# Mutating a minibinder against a CGNR zinc finger protein

The target is a CGNR zinc finger domain-containing protein from Allokutzneria, or possibly one domain of it.

Target sequence: MHINPYGSDKASLAVGLVNADPGIDPPAMGELLRHYKTTRPTVDAEETADLLAWAAKLRVVFEAADLDERIDVLNRLLGEAAIQPTIARHDGEMTPHLHYSLDTDSTVKRVKARTATGLAHVVCASGGGRLGCCAREGCTTVFIDTSRNGRRRFCSTQCANRIYVADHRARRRA

Starting minibinder: LEPLFPKEEYLELARDTLEEYREARARGDAERAYDRLARYYNAYGFLTQDESWEEKAEEAVAREGL

The predicted pose of the binder on its target:
Amino acid sequence: MHINPYGSDKASLAVGLVNADPGIDPPAMGELLRHYKTTRPTVDAEETADLLAWAAKLRVVFEAADLDERIDVLNRLLGEAAIQPTIARHDGEMTPHLHYSLDTDSTVKRVKARTATGLAHVVCASGGGRLGCCAREGCTTVFIDTSRNGRRRFCSTQCANRIYVADHRARRRA
Amino acid sequence: LEPLFPKEEYLELARDTLEEYREARARGDAERAYDRLARYYNAYGFLTQDESWEEKAEEAVAREGL
């Protein structure tokens, strides 16, 4: 079962953007956006730089020391994204949905709205404990904890393994 | 799952963490017992090429009342 009970694919885009290589070039940024199902994902150098600056702001939400700080930062980002909620019902859908940007908005604007609202949904659903930073020293990867008990410490099986083997080796030498 | 260490490392990790889990359970140290199960299933995932190790760890935690 791979259902994410604490967020939408919007939150996954936020994670992908935050974890992007800071040296990413415009074609690679476009591929990242397309991977997360962003329409009109082609971006130029100025847009890429804007998205990288935005990614740095999103990272502060993950790294916040407590829930109050996380909410304060996220509220500022929601304002900066200039979200405009609308109600939409699209082809084949009977149920109306909230949207936070217009289809005609620029790619950058749509990404900002989607990522800020995606993280907002996770924080509101989980109280903020599901936004994680990898516990391995030297790893800057962020993630959303979708585990049942919310105790995930590592961004990946590999990072967990590096720490668990290192700890095990140290205990055997002690 | 691309292994980072020789198979013997994972076998030793799995064996030792399972024993440490049993010791933690015996003294009622629930937090340590949970930690050792997570480590055990991480090693197990590499040995069996099973990326669902965290889910298995969570199921074991729930079954054990941790």

Every structure and effect on binding described here is a computed prediction, plausible but unmeasured.

Step 1. Mutating the binder's phenylalanine 5 to glutamine and phenylalanine 46 to alanine makes the modelled interface deteriorate sharply. Phe5, in the opening loop, lay against the target's Asn161, Val165 and Arg169; glutamine hydrogen-bonds to Arg169 but gives up Asn161. In helix 2, Ala46 only grazes Asn161, where the ring also covered Thr157 and Gln158. Lost nonpolar coverage probably explains the result.

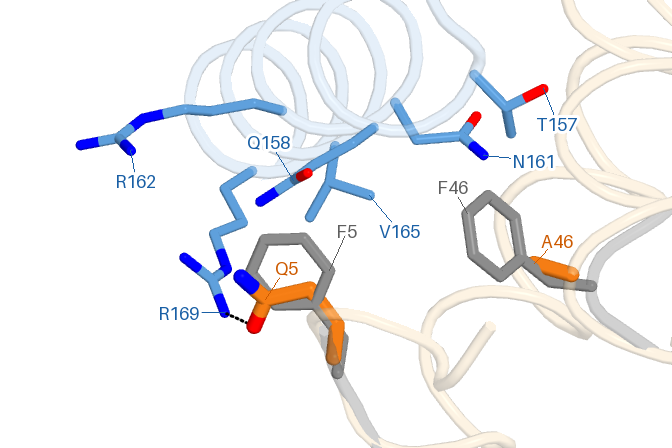
Phe5Gln and Phe46Ala near target Thr157, Asn161, Val165 and Arg169, with old side chains gray, new ones orange and target residues blue. The close-ups each come from a single predicted structure, whose polar contacts are dashed; the description keeps to bonds found in a majority of the models.

Step 2. With the binder's glutamate 2, tyrosine 34 and glutamate 58 each changed to arginine, the modelled interface deteriorates. Position 2 keeps its backbone hydrogen bond to the target's Gln158. Arg34 trades contact with Asn149 and Arg151 for a like charge beside Arg151, while Arg58, in helix 3, loses glutamate's hydrogen bonds to Ser147 and the Arg148 backbone. This arginine-rich target loop seems a poor place for more positive charge.

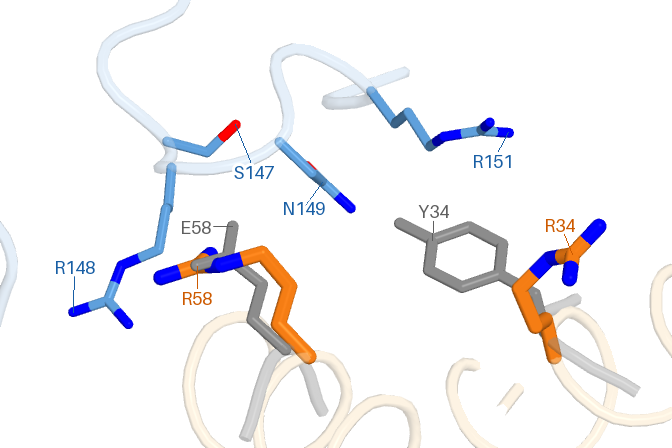
Glu58Arg and Tyr34Arg beside target Ser147, Arg148, Asn149 and Arg151.

Step 3. Helix 2 takes three mutations: glutamate 31 to tyrosine, arginine 36 to glutamate and arginine 39 to leucine. The modelled interface deteriorates severely, and the binder cannot be placed reliably. Arg39 had rested on the target's Tyr164 and formed a salt bridge with Asp167. Leucine cannot make that bridge, a possible cause, although no new contacts are available to check.

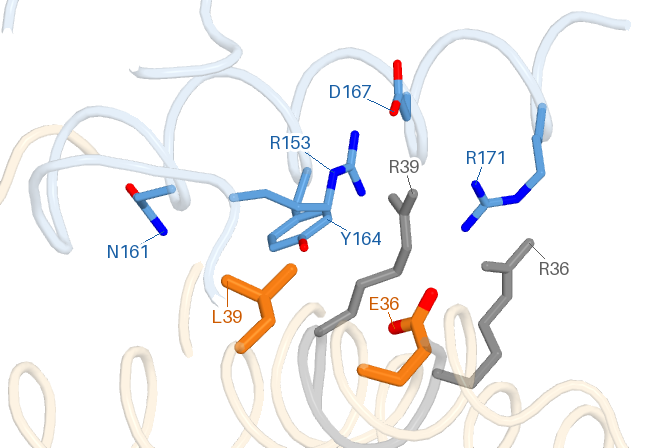
Arg39Leu and Arg36Glu with target Tyr164, Asp167 and Arg171.

Step 4. Changing only tyrosine 34 to arginine and glutamate 58 to arginine, the modelled interface again deteriorates. The binder's Arg34 faces the like charge of target Arg151, and Arg58 merely brushes Ser147 and Arg148, without the former hydrogen bonds. This pair is therefore unfavorable even without the position 2 mutation.

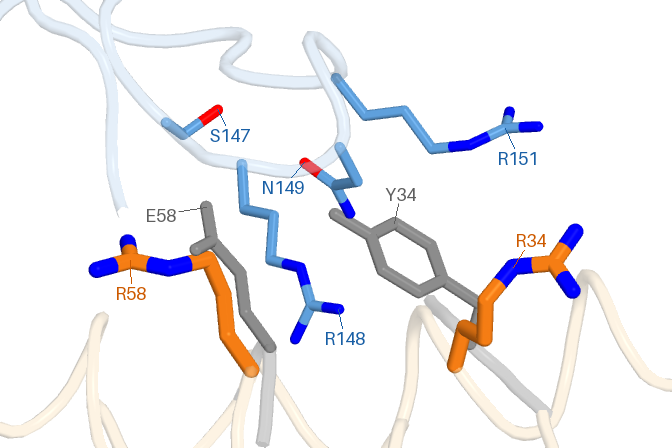
Glu58Arg and Tyr34Arg near target Ser147, Arg148 and Arg151.

Step 5. Next come glutamate 9 to aspartate, threonine 17 to glutamine and tyrosine 34 to aspartate. The modelled interface deteriorates greatly, leaving no dependable binding arrangement. Glu9, in helix 1, had touched the target's Val165 and paired with Arg169. Aspartate may be too short for this, but losing the ring at 34 could also matter.

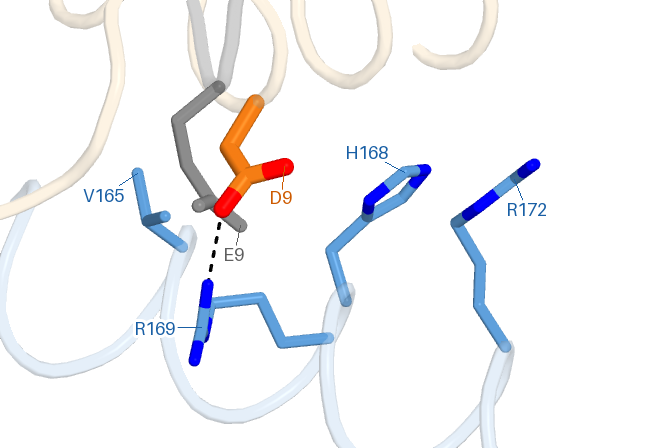
Glu9Asp with target Val165 and Arg169.

Step 6. When tyrosine 34 goes to arginine and phenylalanine 46 to methionine, the modelled interface improves. Flexible, nonpolar Met46 still lies against the target's Thr157 and Asn161, and the binder's Leu1 now reaches Gln158. Arg34 makes no lasting contact. These contacts do not clearly explain the gain, but Arg34 is tolerated here, which casts suspicion on Arg58 in steps 2 and 4. This becomes the best design so far, and both mutations carry forward.

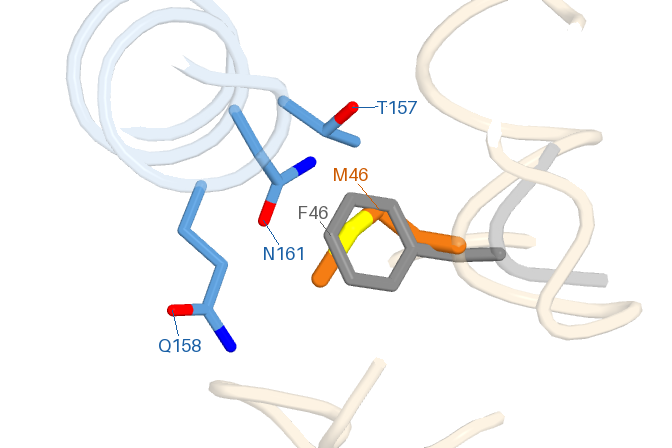
Phe46Met against target Thr157, Gln158 and Asn161.

Step 7. Phenylalanine 5 to glutamate, glutamate 9 to leucine and arginine 36 to alanine together cause a large deterioration of the modelled interface. The salt bridge to the target's Arg169 moves from binder position 9 to 5, and both new residues touch Val165. However, the ring's contact with Asn161 goes, as does the hydrogen bond from binder Asp16 to His168. Relocating the charge apparently does not make up for these losses.

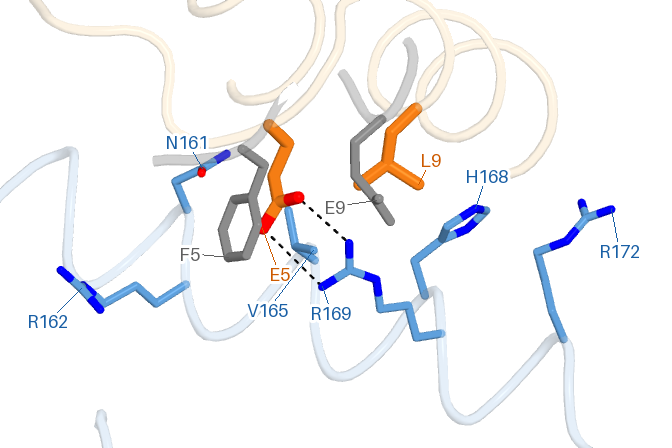
Phe5Glu and Glu9Leu near target Asn161, Val165 and Arg169.

Step 8. The modelled interface deteriorates markedly on mutating leucine 13 to methionine, arginine 39 to glutamate and asparagine 42 to tyrosine. Met13 spreads from the target's His168 onto Tyr164 and Val165. Glu39 pairs with Arg171 in place of Asp167, and Tyr42 hydrogen-bonds to Asn161 but no longer to the Thr157 backbone. The binder's Leu1 and Leu4 lose contacts, so the new side chains may fit at the opening loop's expense.

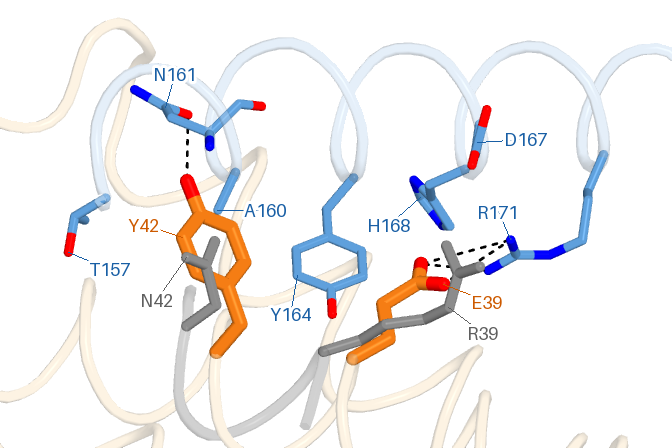
Asn42Tyr and Arg39Glu with target Asn161, Tyr164, Asp167 and Arg171.

Step 9. This step combines glutamate 9 to arginine, glutamate 54 to proline and glutamate 59 to phenylalanine, and the modelled interface deteriorates badly. Arg9 meets the target's Arg169 with a like charge where there was a salt bridge. Pro54 abandons the bridge to Arg152 and may also distort helix 3. Phe59 makes no lasting contact.

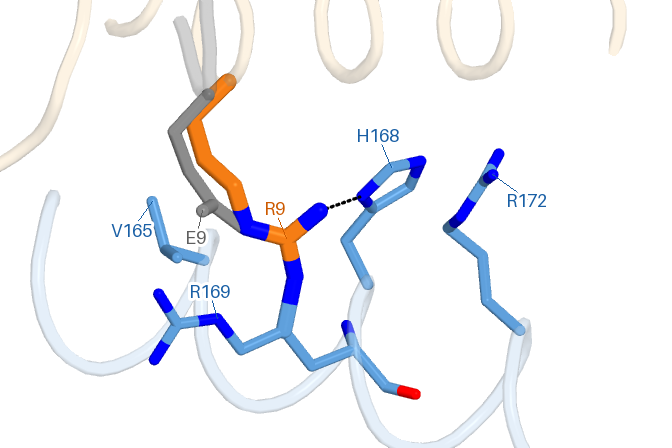
Glu9Arg facing target Val165 and Arg169.

Step 10. After leucine 13 to histidine and glutamate 59 to arginine, the modelled interface deteriorates steeply. His13 touches the target's Tyr164 and Val165 as well as His168, while Arg59 loses a faint contact with Arg148. A polar ring may suit this partly nonpolar patch poorly, though the contacts alone do not account for so large a drop.

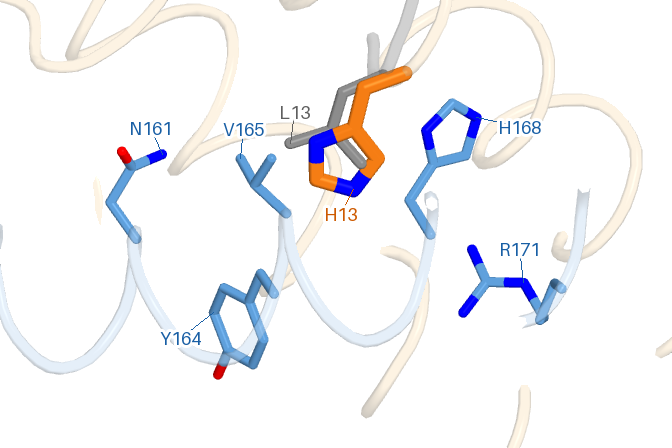
Leu13His among target Tyr164, Val165 and His168.

Step 11. The mutations are aspartate 16 to tyrosine, glutamate 20 to arginine and glutamate 58 to aspartate. Deterioration of the modelled interface is severe. Tyr16 lies against the target's His168 and Arg171 but drops the hydrogen bond to His168, and Arg20 forfeits the salt bridge to Arg171. Asp58 exchanges a hydrogen bond to the Arg148 backbone for one to Asn149. The two lost helix 1 acids are the likelier cause.

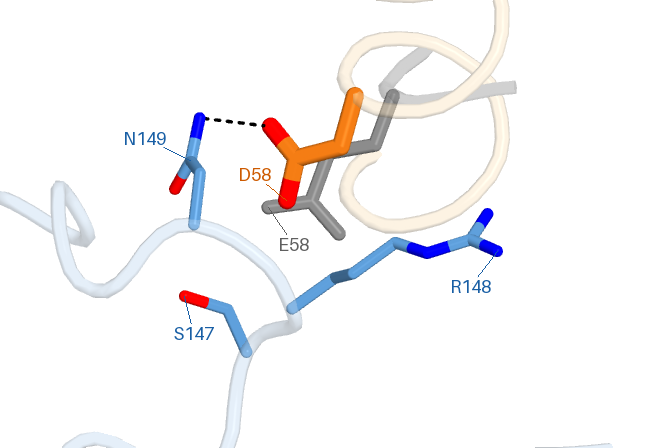
Glu58Asp beside target Arg148 and Asn149.

Step 12. Glutamate 2 to glutamine and glutamate 58 to phenylalanine leave the modelled interface essentially unchanged. Gln2 retains the backbone hydrogen bond to the target's Gln158. Phe58 rests against Arg148 and Asn149 without glutamate's hydrogen bond, but the binder's Glu55 gains a salt bridge to Arg148, perhaps compensating. Neither mutation is kept.

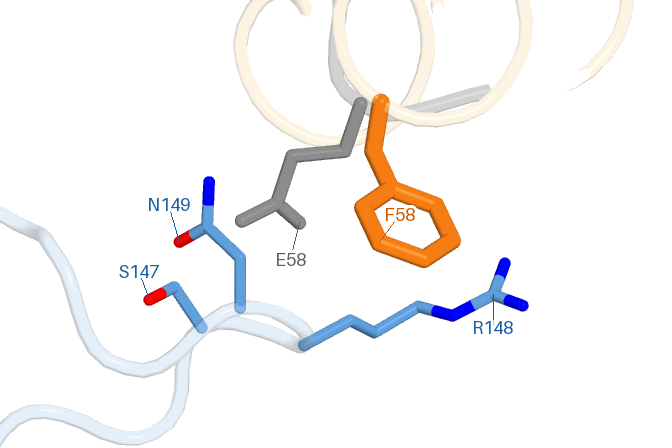
Glu58Phe against target Arg148 and Asn149.

Step 13. With glutamate 9 to proline, glutamate 12 to tryptophan and alanine 38 to valine, the modelled interface deteriorates drastically, and the binder's position becomes uncertain. The two acids had formed salt bridges with the target's Arg169 and Arg172. Neither replacement can do so, and proline may additionally disturb helix 1.

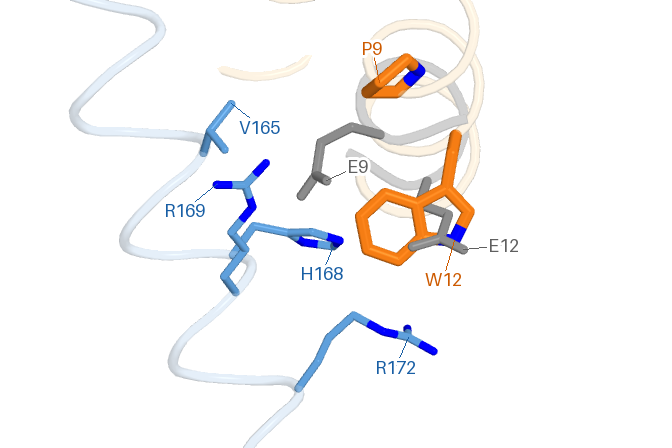
Glu12Trp and Glu9Pro near target Arg169 and Arg172.

Step 14. Mutating arginine 36 to glutamine and glutamate 54 to isoleucine makes the modelled interface deteriorate. Gln36 removes a like charge near the target's Arg171, which might be expected to help. But Ile54 loses the salt bridge to Arg152, and the binder's neighboring Trp53 slips off Ala160, which probably outweighs any relief.

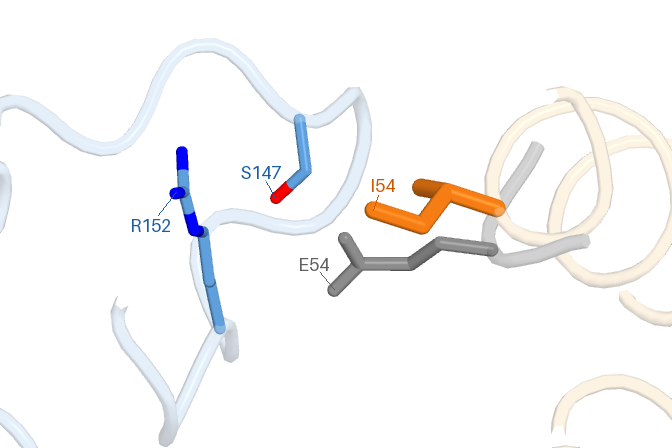
Glu54Ile near target Ser147 and Arg152.

Step 15. Glutamate 54 to methionine with glutamate 58 to aspartate brings a large deterioration in the modelled interface. Met54 touches the target's Arg152, Phe154, Ser156 and Thr157, while Asp58 leaves Arg148 to take over the Arg152 salt bridge. The binder appears to shift, and its Tyr10 loses a hydrogen bond to Asn161. Broader local contact may thus cost fit elsewhere.

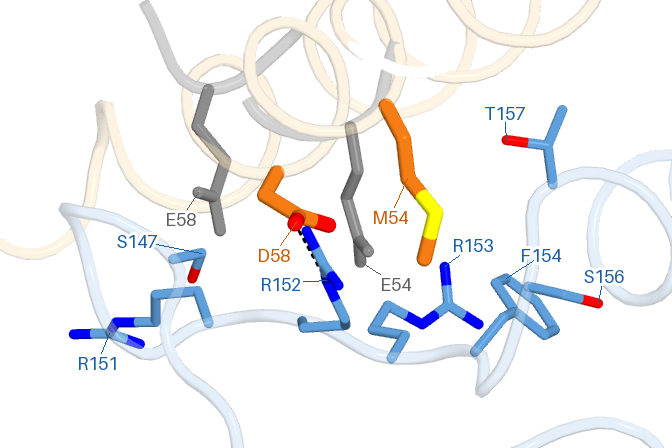
Glu58Asp and Glu54Met, with the old binder laid onto the new pose, near target Arg152, Phe154, Ser156 and Thr157.

Step 16. Arginine 36 changes to proline and glutamate 54 to tyrosine. The modelled interface deteriorates heavily, and no trustworthy complex emerges. Tyrosine cannot reproduce the salt bridge to the target's Arg152, and proline could kink helix 2; their effects cannot be separated.

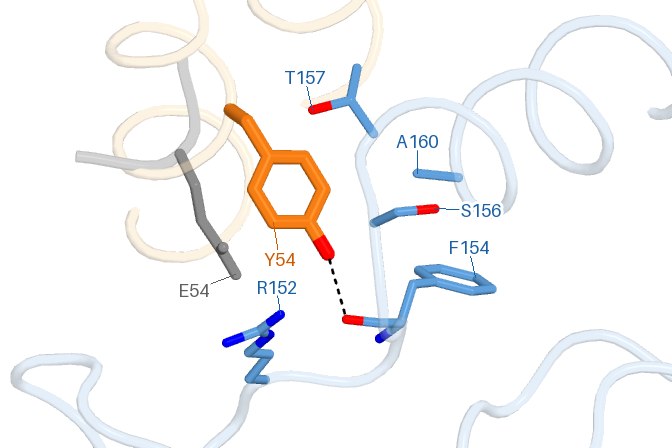
Glu54Tyr with target Arg152, Phe154 and Thr157.

Step 17. The modelled interface deteriorates with glutamate 2 to histidine, glutamate 51 to glycine and glutamate 54 to histidine. The loop positions behave as before, with His2 bonding through its backbone to the target's Gln158 and Gly51 skimming Thr157. His54 still touches Arg152 but forms no salt bridge, suggesting that the charge matters.

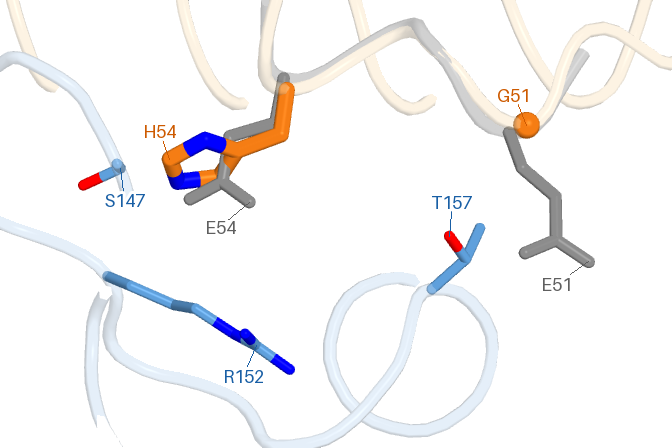
Glu54His and Glu51Gly near target Arg152 and Thr157.

Step 18. On changing arginine 34 to phenylalanine, asparagine 42 to phenylalanine and glutamate 58 to aspartate, the modelled interface improves. Phe34 restores ring contact with the target's Asn149 and Arg151. Phe42 gives up asparagine's hydrogen bonds but sets a nonpolar ring against Ala160, Asn161 and Tyr164. Asp58 hydrogen-bonds to Asn149 and the backbone of Arg148 and Asn149, and the binder's Asp35 gains a salt bridge to Arg153. Since Asp58 also appeared in steps 11 and 15, its value may depend on context. All three mutations carry forward into the best design so far.

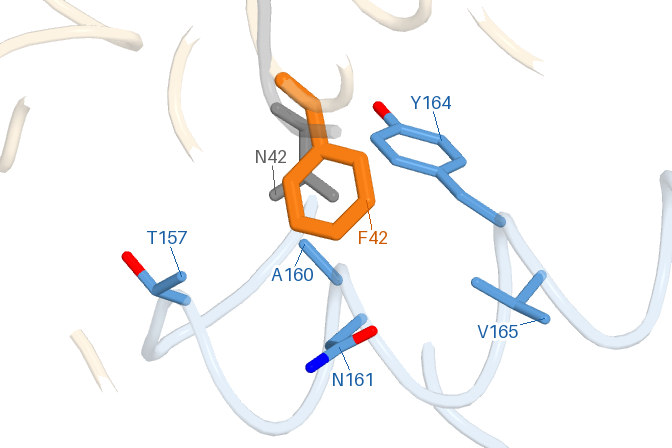
Asn42Phe against target Ala160, Asn161 and Tyr164.

Step 19. Glutamate 12 to lysine, leucine 13 to valine and glutamate 54 to glutamine make the modelled interface deteriorate sharply. Lys12 replaces the salt bridge to the target's Arg172 with a like charge, and neutral Gln54 scarcely reaches Arg152. Val13 still touches His168, but the binder's Asp58 lets go of Arg148. The two broken charge pairs are the most plausible cause.

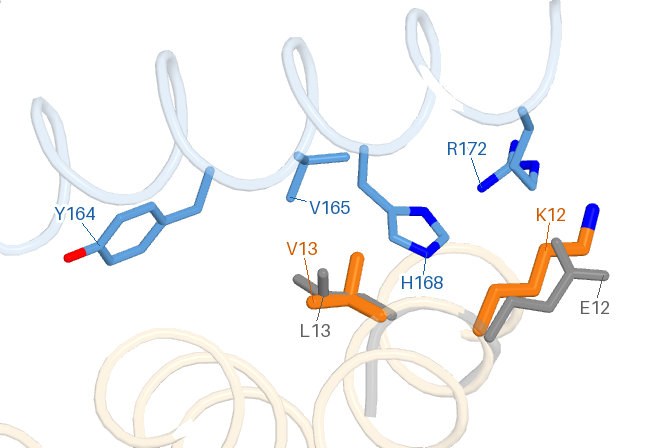
Leu13Val and Glu12Lys near target His168 and Arg172.

The best design overall comes from step 18. It differs from the start by tyrosine 34 to phenylalanine, asparagine 42 to phenylalanine, phenylalanine 46 to methionine and glutamate 58 to aspartate. Its modelled interface is greatly improved and is predicted with confidence.

Final minibinder: LEPLFPKEEYLELARDTLEEYREARARGDAERAFDRLARYYFAYGMLTQDESWEEKADEAVAREGL

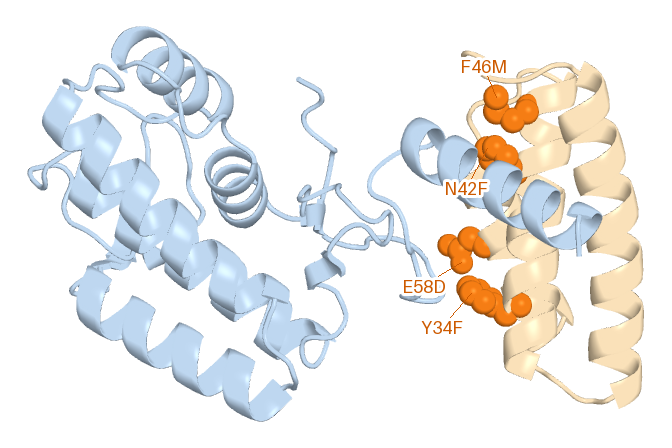
The whole final complex, with the target pale blue, the binder pale orange and side chains that differ from the start as orange spheres.

For this arginine-rich target, the predictions favor acids around a largely nonpolar center. Because mutations came in groups, each preference is an inference. Binder Glu9, Glu12, Glu20, Asp35 and Glu54 pair with the target's Arg169, Arg172, Arg171, Arg153 and Arg152, respectively, and Asp16 hydrogen-bonds to His168. Every design that replaced Glu9 or Glu54 fared worse. Binder Arg39 is worth keeping too, since it pairs with the target's Asp167 despite nearby like charges.

Along the target helix from Thr157 to His168, the predictions favor rings at binder positions 5, 10, 42 and 53, with leucine at 13. Methionine is accepted at 46, although it is not among the final design's main contacts. The target loop from Ser147 to Arg151 suits a ring at binder position 34 and, in that setting, a short hydrogen-bonding acid at 58.

The predictions disfavor positive charge at binder positions 9, 12, 20 and 58, prolines within the helices, polar replacements for Phe5, and extra contact gained at the cost of an established salt bridge.